Biochemist: How does a nanobody grip a site that mixes charged and greasy side chains on helices with a strand offering backbone hydrogen bonds? The target is an antibiotic biosynthesis monooxygenase from Desulfovibrio.

Target: MTSHVRVTAVLIALPGKSDAVKAAIETVVPHTRKEEGCIQYDPHRCTTDSNKFLFFEEWVSQDHLDAHLHQPHLLAFREKVSGLLAHAPEVLVWKPL

Starting nanobody: QVQLVESGGGLVQAGGSLRLSCAASGSIYSSNIMGWYRQAPGKERELVAAISNAGNPSYADSVKGRFTISRDNAKNTVYLQMNSLKPEDTAVYYCNFIDIDDDGGRLSFEDYWGKGTPVTVSS

In silico complex, binder last:
Amino acid sequence: MTSHVRVTAVLIALPGKSDAVKAAIETVVPHTRKEEGCIQYDPHRCTTDSNKFLFFEEWVSQDHLDAHLHQPHLLAFREKVSGLLAHAPEVLVWKPL
Amino acid sequence: QVQLVESGGGLVQAGGSLRLSCAASGSIYSSNIMGWYRQAPGKERELVAAISNAGNPSYADSVKGRFTISRDNAKNTVYLQMNSLKPEDTAVYYCNFIDIDDDGGRLSFEDYWGKGTPVTVSS
């Protein structure tokens, strides 16, 4: 039975801020992909709402996800986007069917 | 709701040391991250150090080897030991508390900030 942790994160940019959010995402992604236990970290932009972004994430374990949550590059990302988003990101943990 | 009380800032000569403290109180019952940010005049606020509930620290490159973050979970208090201080470390230092709530797989993040404690490093 796999203990991999699957996560989605949805970010919605304020009007006029979506390019700044995209740029912040592009900065954080290569650093996150180098983290131990990062299996997948893939950002997406919604085709029907250019202000909406989605991350698909997969981590080896809960401990690896917890370590990710306090990495300097993620904390810097959160600070950078805090004034650019319409509301707090939606972050959900998933199990495979 | 989390309230943060900072202490330990002040004036120090280059090469000196200071220890910052920040005590968190209120409803704290999920995983959380405590940390320190700083802002020098005319500059953006930047991360200095952060530490998880489990005691796993992380540091900005500019302070590695000189600063040590630690926490006392019984007191919900985070400390920043700042050694070998340089004039470039002069800033207002802000305590940060990120409360991470896991409600059946929905993660929520709430940020709390201290009012800041000034640190001046004279040459």

Structural biologist: Every structure and binding verdict here comes from computation, not experiment. Numbering is sequential along each chain, without an antibody scheme. Each nanobody mutant is compared with the template, the best design so far.

Biochemist: Would serine 31 to lysine tighten or loosen the grip?

Structural biologist: Tighten it, the prediction says. In CDR1, Ser31 has no steady partner, whereas the long, positive lysine forms a salt bridge with the target's Asp66. This mutant becomes the template.

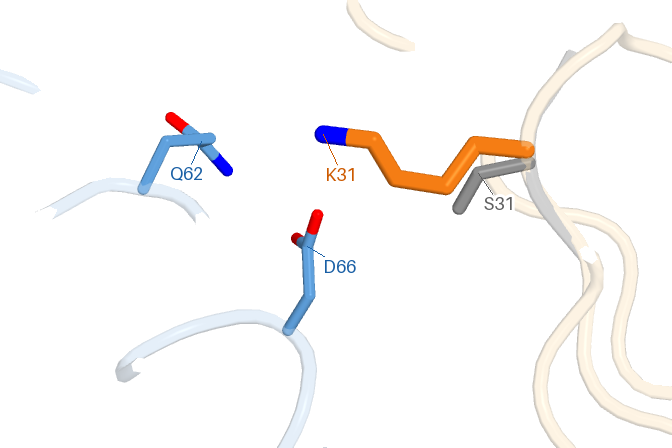
Serine 31 to lysine beside target Gln62 and Asp66, with the old side chain gray, the new orange and target residues blue. Throughout, dashed lines are the polar contacts of just the one model drawn; the text counts only contacts that most of the models share.

Biochemist: Is binding better after isoleucine 33 to aspartate, arginine 106 to asparagine and phenylalanine 109 to isoleucine?

Structural biologist: No, it's predicted to be far worse, with no reliable binding orientation. In the template, Ile33 lies against target Leu69 and His70, Arg106 pairs with target Glu90, and Phe109 covers target Leu69 and Val91. No single replacement can be blamed.

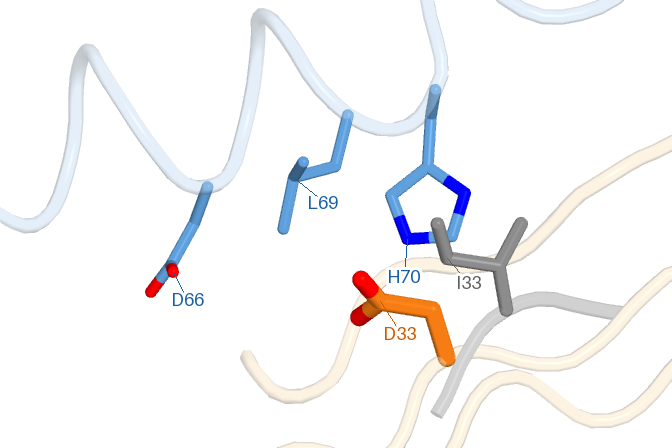
Isoleucine 33 to aspartate, with target Asp66, Leu69 and His70.

Biochemist: Is the effect of phenylalanine 109 to glutamate on affinity positive, negative or null?

Structural biologist: Strongly negative, as modelled, and the nanobody can't be placed with confidence. Swapping this CDR3 ring for a carboxylate probably costs so much because target Leu69 and Val91 offer a charge no compensation for shedding water.

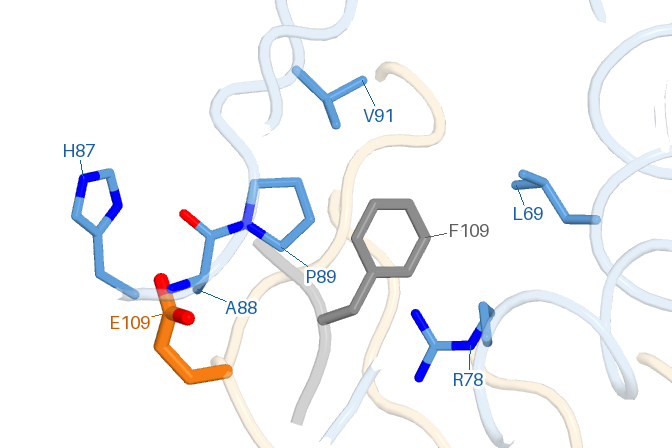
Phenylalanine 109 to glutamate, overlaid on the template's pose, near target Leu69, Arg78 and Val91.

Biochemist: Can I order isoleucine 33 to threonine, isoleucine 100 to methionine and leucine 107 to isoleucine without losing binding?

Structural biologist: No, expect a large drop. Thr33 hydrogen-bonds to target His70 but leaves target Leu69, Met100 meets both, and Ile107 keeps leucine's contacts. Meanwhile binder Asn56 loses its backbone bond to His70, and binder Phe109 trades target Val91 for Arg78. Those losses may outweigh the gains.

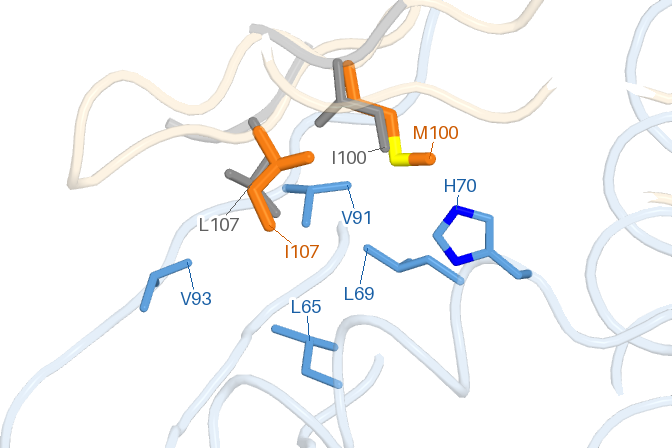
Leucine 107 to isoleucine and isoleucine 100 to methionine, with target Leu69, His70, Val91 and Val93.

Biochemist: Do glycine 105 to leucine, arginine 106 to histidine and phenylalanine 109 to glutamine together improve or spoil binding?

Structural biologist: They're predicted to spoil it. Leu105 keeps the backbone bond to target Val93, but His106 gives up the salt bridge to target Glu90, and Gln109 only grazes target Leu69 and Arg78. Losing the charge pair or the ring could each matter.

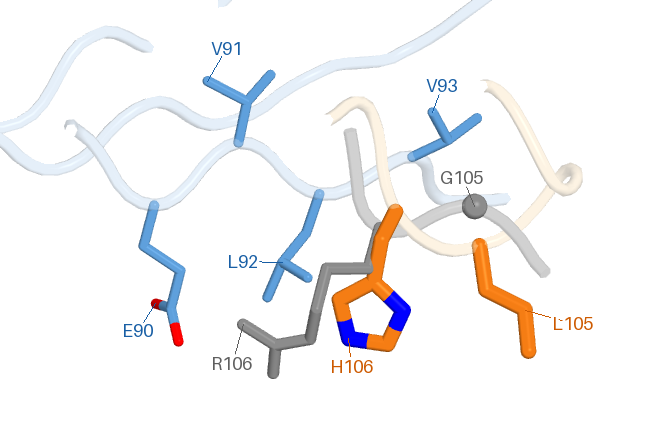
Glycine 105 to leucine and arginine 106 to histidine, along target Glu90 through Val93.

Biochemist: Would alanine 54 to lysine tighten or loosen the grip?

Structural biologist: Tighten it, by prediction. Ala54 in CDR2 makes no lasting contact, while lysine reaches the target's Asp63, apparently exploiting the same acidic helix as binder Lys31. The template now carries both lysines.

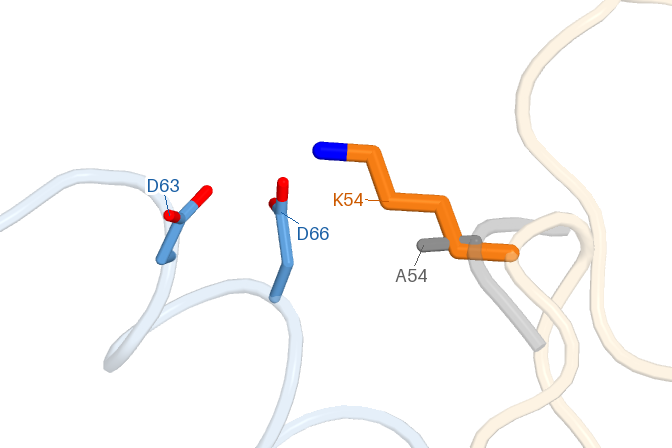
Alanine 54 to lysine, with target Asp63 and Asp66.

Biochemist: Is binding better after isoleucine 98 to lysine, or not?

Structural biologist: Not. It's computed to be worse. Ile98 in CDR3 rests against target Arg78. Lysine meets target Leu75 instead, and binder Asp111 loses its salt bridge to Arg78, possibly because the added positive charge disturbs that arginine. New framework contacts with target Glu79 and Lys80 don't compensate.

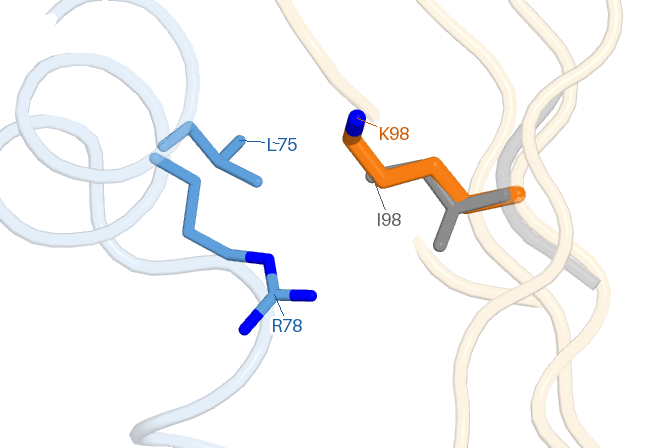
Isoleucine 98 to lysine, with target Leu75 and Arg78.

Biochemist: Is the effect of lysine 31 to tyrosine, isoleucine 98 to asparagine and glycine 105 to leucine positive, negative or null?

Structural biologist: Strongly negative for predicted affinity. The mutant removes the lysine paired with target Asp66 and the isoleucine against target Arg78. No trustworthy complex emerges, so the new contacts are unknown.

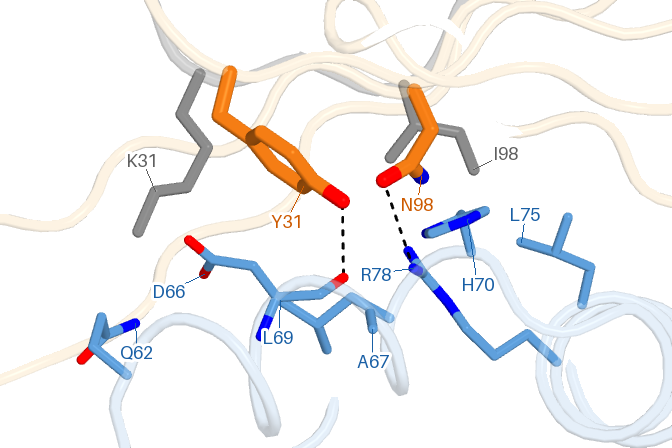
Lysine 31 to tyrosine and isoleucine 98 to asparagine, with target Asp66, Leu75 and Arg78.

Biochemist: Can I order leucine 107 to tyrosine without worrying?

Structural biologist: No, predicted binding drops. Tyrosine retains leucine's backbone bond and side-chain contact with target Val91, touches target Leu69 and Val93, and hydrogen-bonds to target Gln62. These added contacts don't explain the decline.

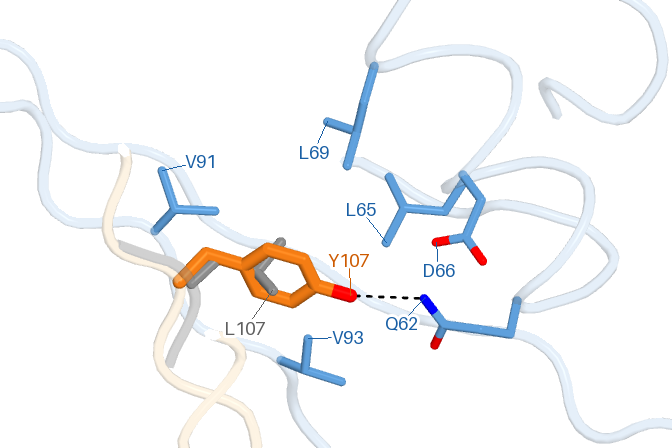
Leucine 107 to tyrosine, with target Gln62, Leu69, Val91 and Val93.

Biochemist: Does lysine 31 to leucine tend to improve or spoil binding?

Structural biologist: It spoils it badly in the model. Leucine can't form the salt bridge to target Asp66 and finds no other steady partner. Since serine also trails lysine, charge seems to be what counts here.

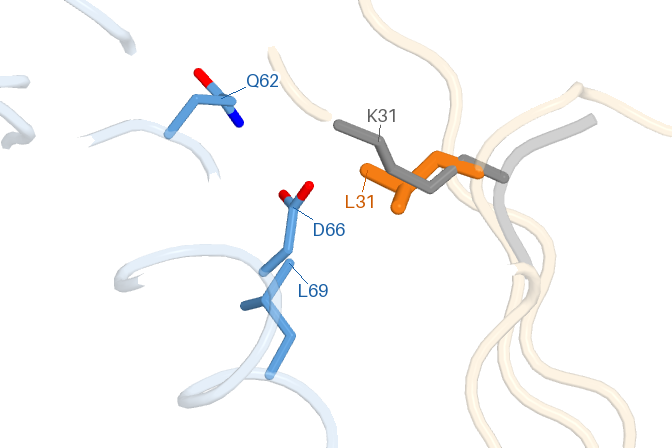
Lysine 31 to leucine, with target Gln62, Asp66 and Leu69.

Biochemist: Would glycine 105 to serine tighten or loosen the grip?

Structural biologist: Neither, going by the prediction. Both residues bond to target Val93 backbone to backbone, which needs no side chain. The template keeps glycine.

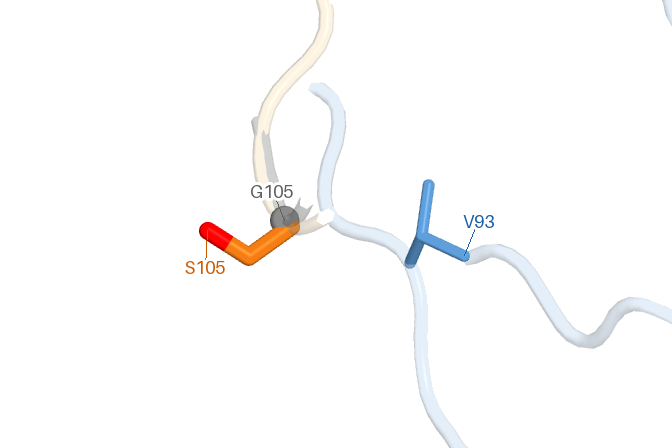
Glycine 105 to serine, with target Val93.

Biochemist: Is binding better after alanine 50 to glutamine?

Structural biologist: No, it's modelled as far worse. Ala50 in CDR2 just brushes target His70 and Leu75. Glutamine bonds to the His70 backbone and presses against Leu75, but binder Ser58 and Leu47 lose those very contacts, and binder Ile33 leaves target Leu69. The larger residue seems to crowd its neighbours.

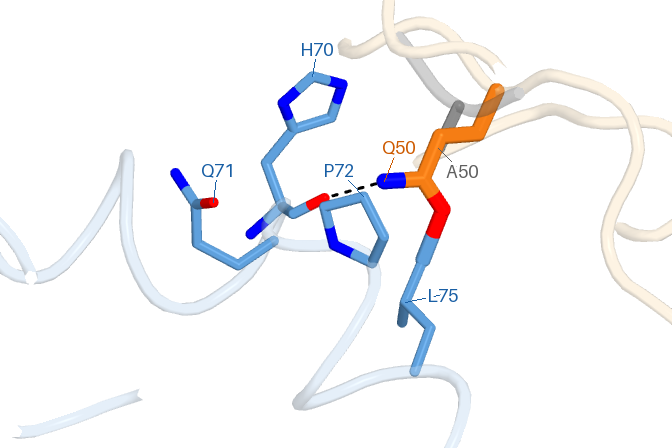
Alanine 50 to glutamine, with target His70, Pro72 and Leu75.

Biochemist: Is the effect of serine 52 to glycine, proline 57 to alanine and glycine 105 to tyrosine positive, negative or null?

Structural biologist: Very negative, as computed. Positions 52 and 57 lose touch with target His70, position 105 loses its backbone bond to target Val93, and the nanobody sits differently. Which replacement drives that move is unclear.

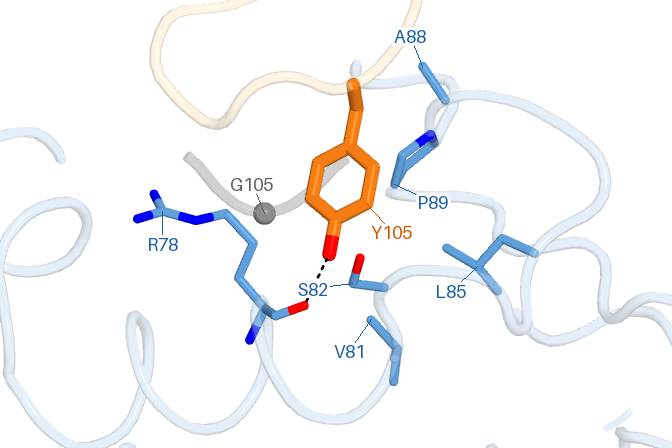
Glycine 105 to tyrosine, with the old binder overlaid on the new pose, near target Arg78, Val81, Ser82 and Leu85.

Biochemist: Can I order tyrosine 29 to phenylalanine, serine 58 to valine and glycine 105 to aspartate without losing binding?

Structural biologist: Yes, binding is expected to improve. Val58 in CDR2 gives up serine's hydrogen bond to the target's His70 backbone and nestles against both His70 and Pro72. Position 29 still has no steady contact, and Asp105 keeps the backbone bond to target Val93. Valine's nonpolar fit is a plausible cause, but it isn't isolated. All three replacements enter the template.

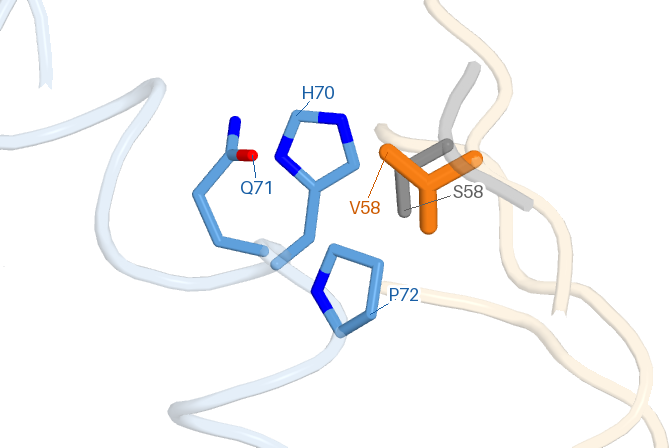
Serine 58 to valine, with target His70, Gln71 and Pro72.

Biochemist: Do tyrosine 59 to phenylalanine, aspartate 102 to tyrosine and leucine 107 to alanine improve or spoil binding?

Structural biologist: They spoil predicted binding severely. Position 59 still skims target Pro72. Tyr102 removes a negative charge near target Asp66 and reaches target Gln62 and Val93, while Ala107 still holds target Val91. The contacts don't explain this, though alanine presumably buries less surface than leucine.

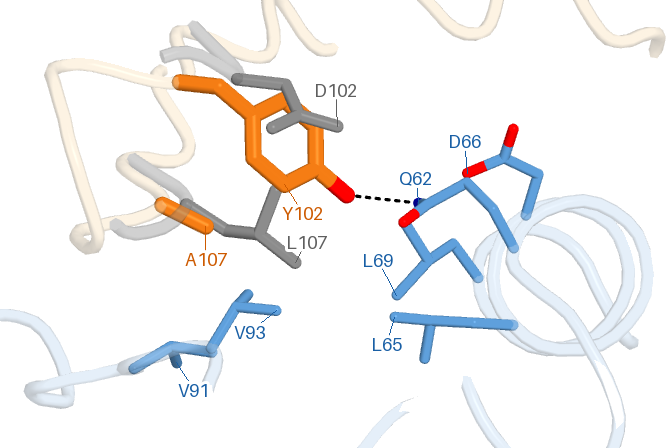
Aspartate 102 to tyrosine and leucine 107 to alanine, with target Gln62, Asp66, Val91 and Val93.

Biochemist: Would isoleucine 51 to leucine tighten or loosen the grip?

Structural biologist: Loosen it, in the model. Either CDR2 residue scarcely reaches target His70, and binder Tyr37 gains contact with target Glu79, so the interface offers no clear reason.

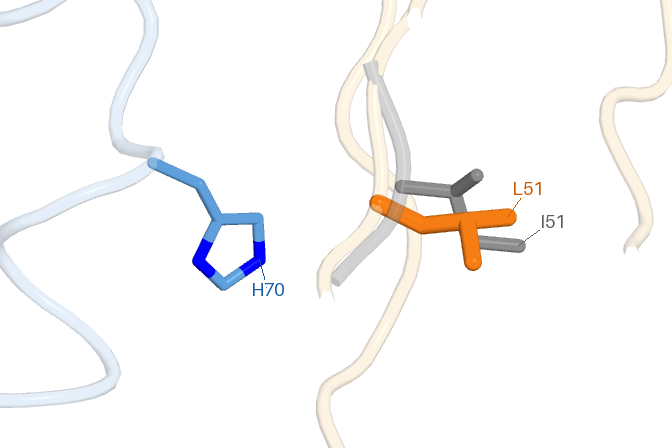
Isoleucine 51 to leucine, with target His70.

Biochemist: Is binding better after arginine 106 to leucine, or not?

Structural biologist: Not. It's predicted to be worse. Both side chains lean on target Leu92, and nearby CDR3 residues even gain strand contacts. Arginine's earlier salt bridge to target Glu90 isn't evident in this template, so lost attraction to that acid is only a guess.

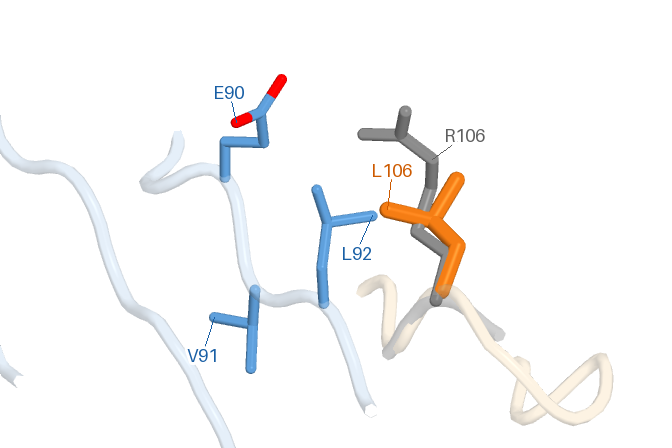
Arginine 106 to leucine, with target Glu90, Val91 and Leu92.

Biochemist: Is the effect of arginine 106 to valine positive, negative or null?

Structural biologist: Negative for computed affinity. Valine also preserves the contact with target Leu92, suggesting that nonpolar contact is only part of what arginine supplies.

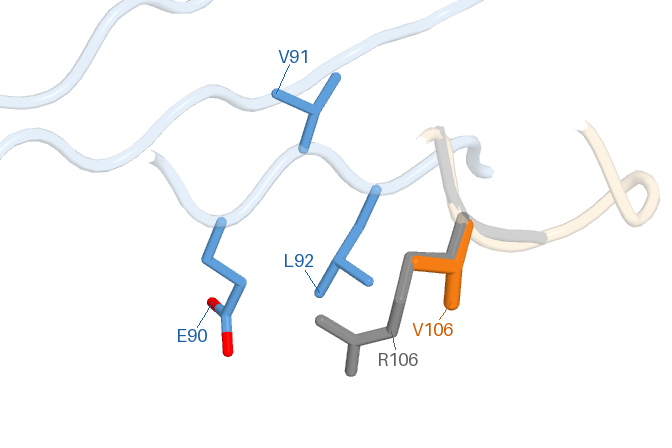
Arginine 106 to valine, with target Glu90, Val91 and Leu92.

Biochemist: Which design is best overall?

Structural biologist: The template carrying Phe29, Lys31, Lys54, Val58 and Asp105. It's predicted to bind far better than the start, with a confidently modelled interface.

Final nanobody: QVQLVESGGGLVQAGGSLRLSCAASGSIFSKNIMGWYRQAPGKERELVAAISNKGNPVYADSVKGRFTISRDNAKNTVYLQMNSLKPEDTAVYYCNFIDIDDDGDRLSFEDYWGKGTPVTVSS

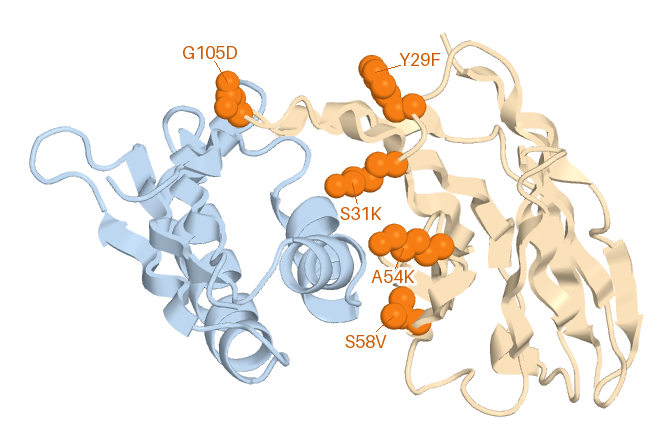
The final complex, with the target pale blue, the binder pale orange and side chains that differ from the start as orange spheres.

Biochemist: So what does this target want from a binder?

Structural biologist: The predictions favor lysines at binder positions 31 and 54, facing target Asp66 and Asp63. They favor nonpolar cover for target Leu69, His70 and Pro72 from binder Phe109 and, less certainly, Ile33 and Val58. Along the target's strand, binder positions 105 and 107 supply backbone bonds, with glycine, serine or aspartate accommodated at 105, arginine preferred at 106 and leucine at 107. Binder Arg45 and Asp111 pair with target Glu79 and Arg78, and binder Ile98 flanks that arginine.

The things to avoid in the binder, by these predictions, are lysine at 98, a polar or charged residue at 109, glutamine's bulk at 50 and leucine at 51. Extra contacts alone promise little, especially when they displace existing ones.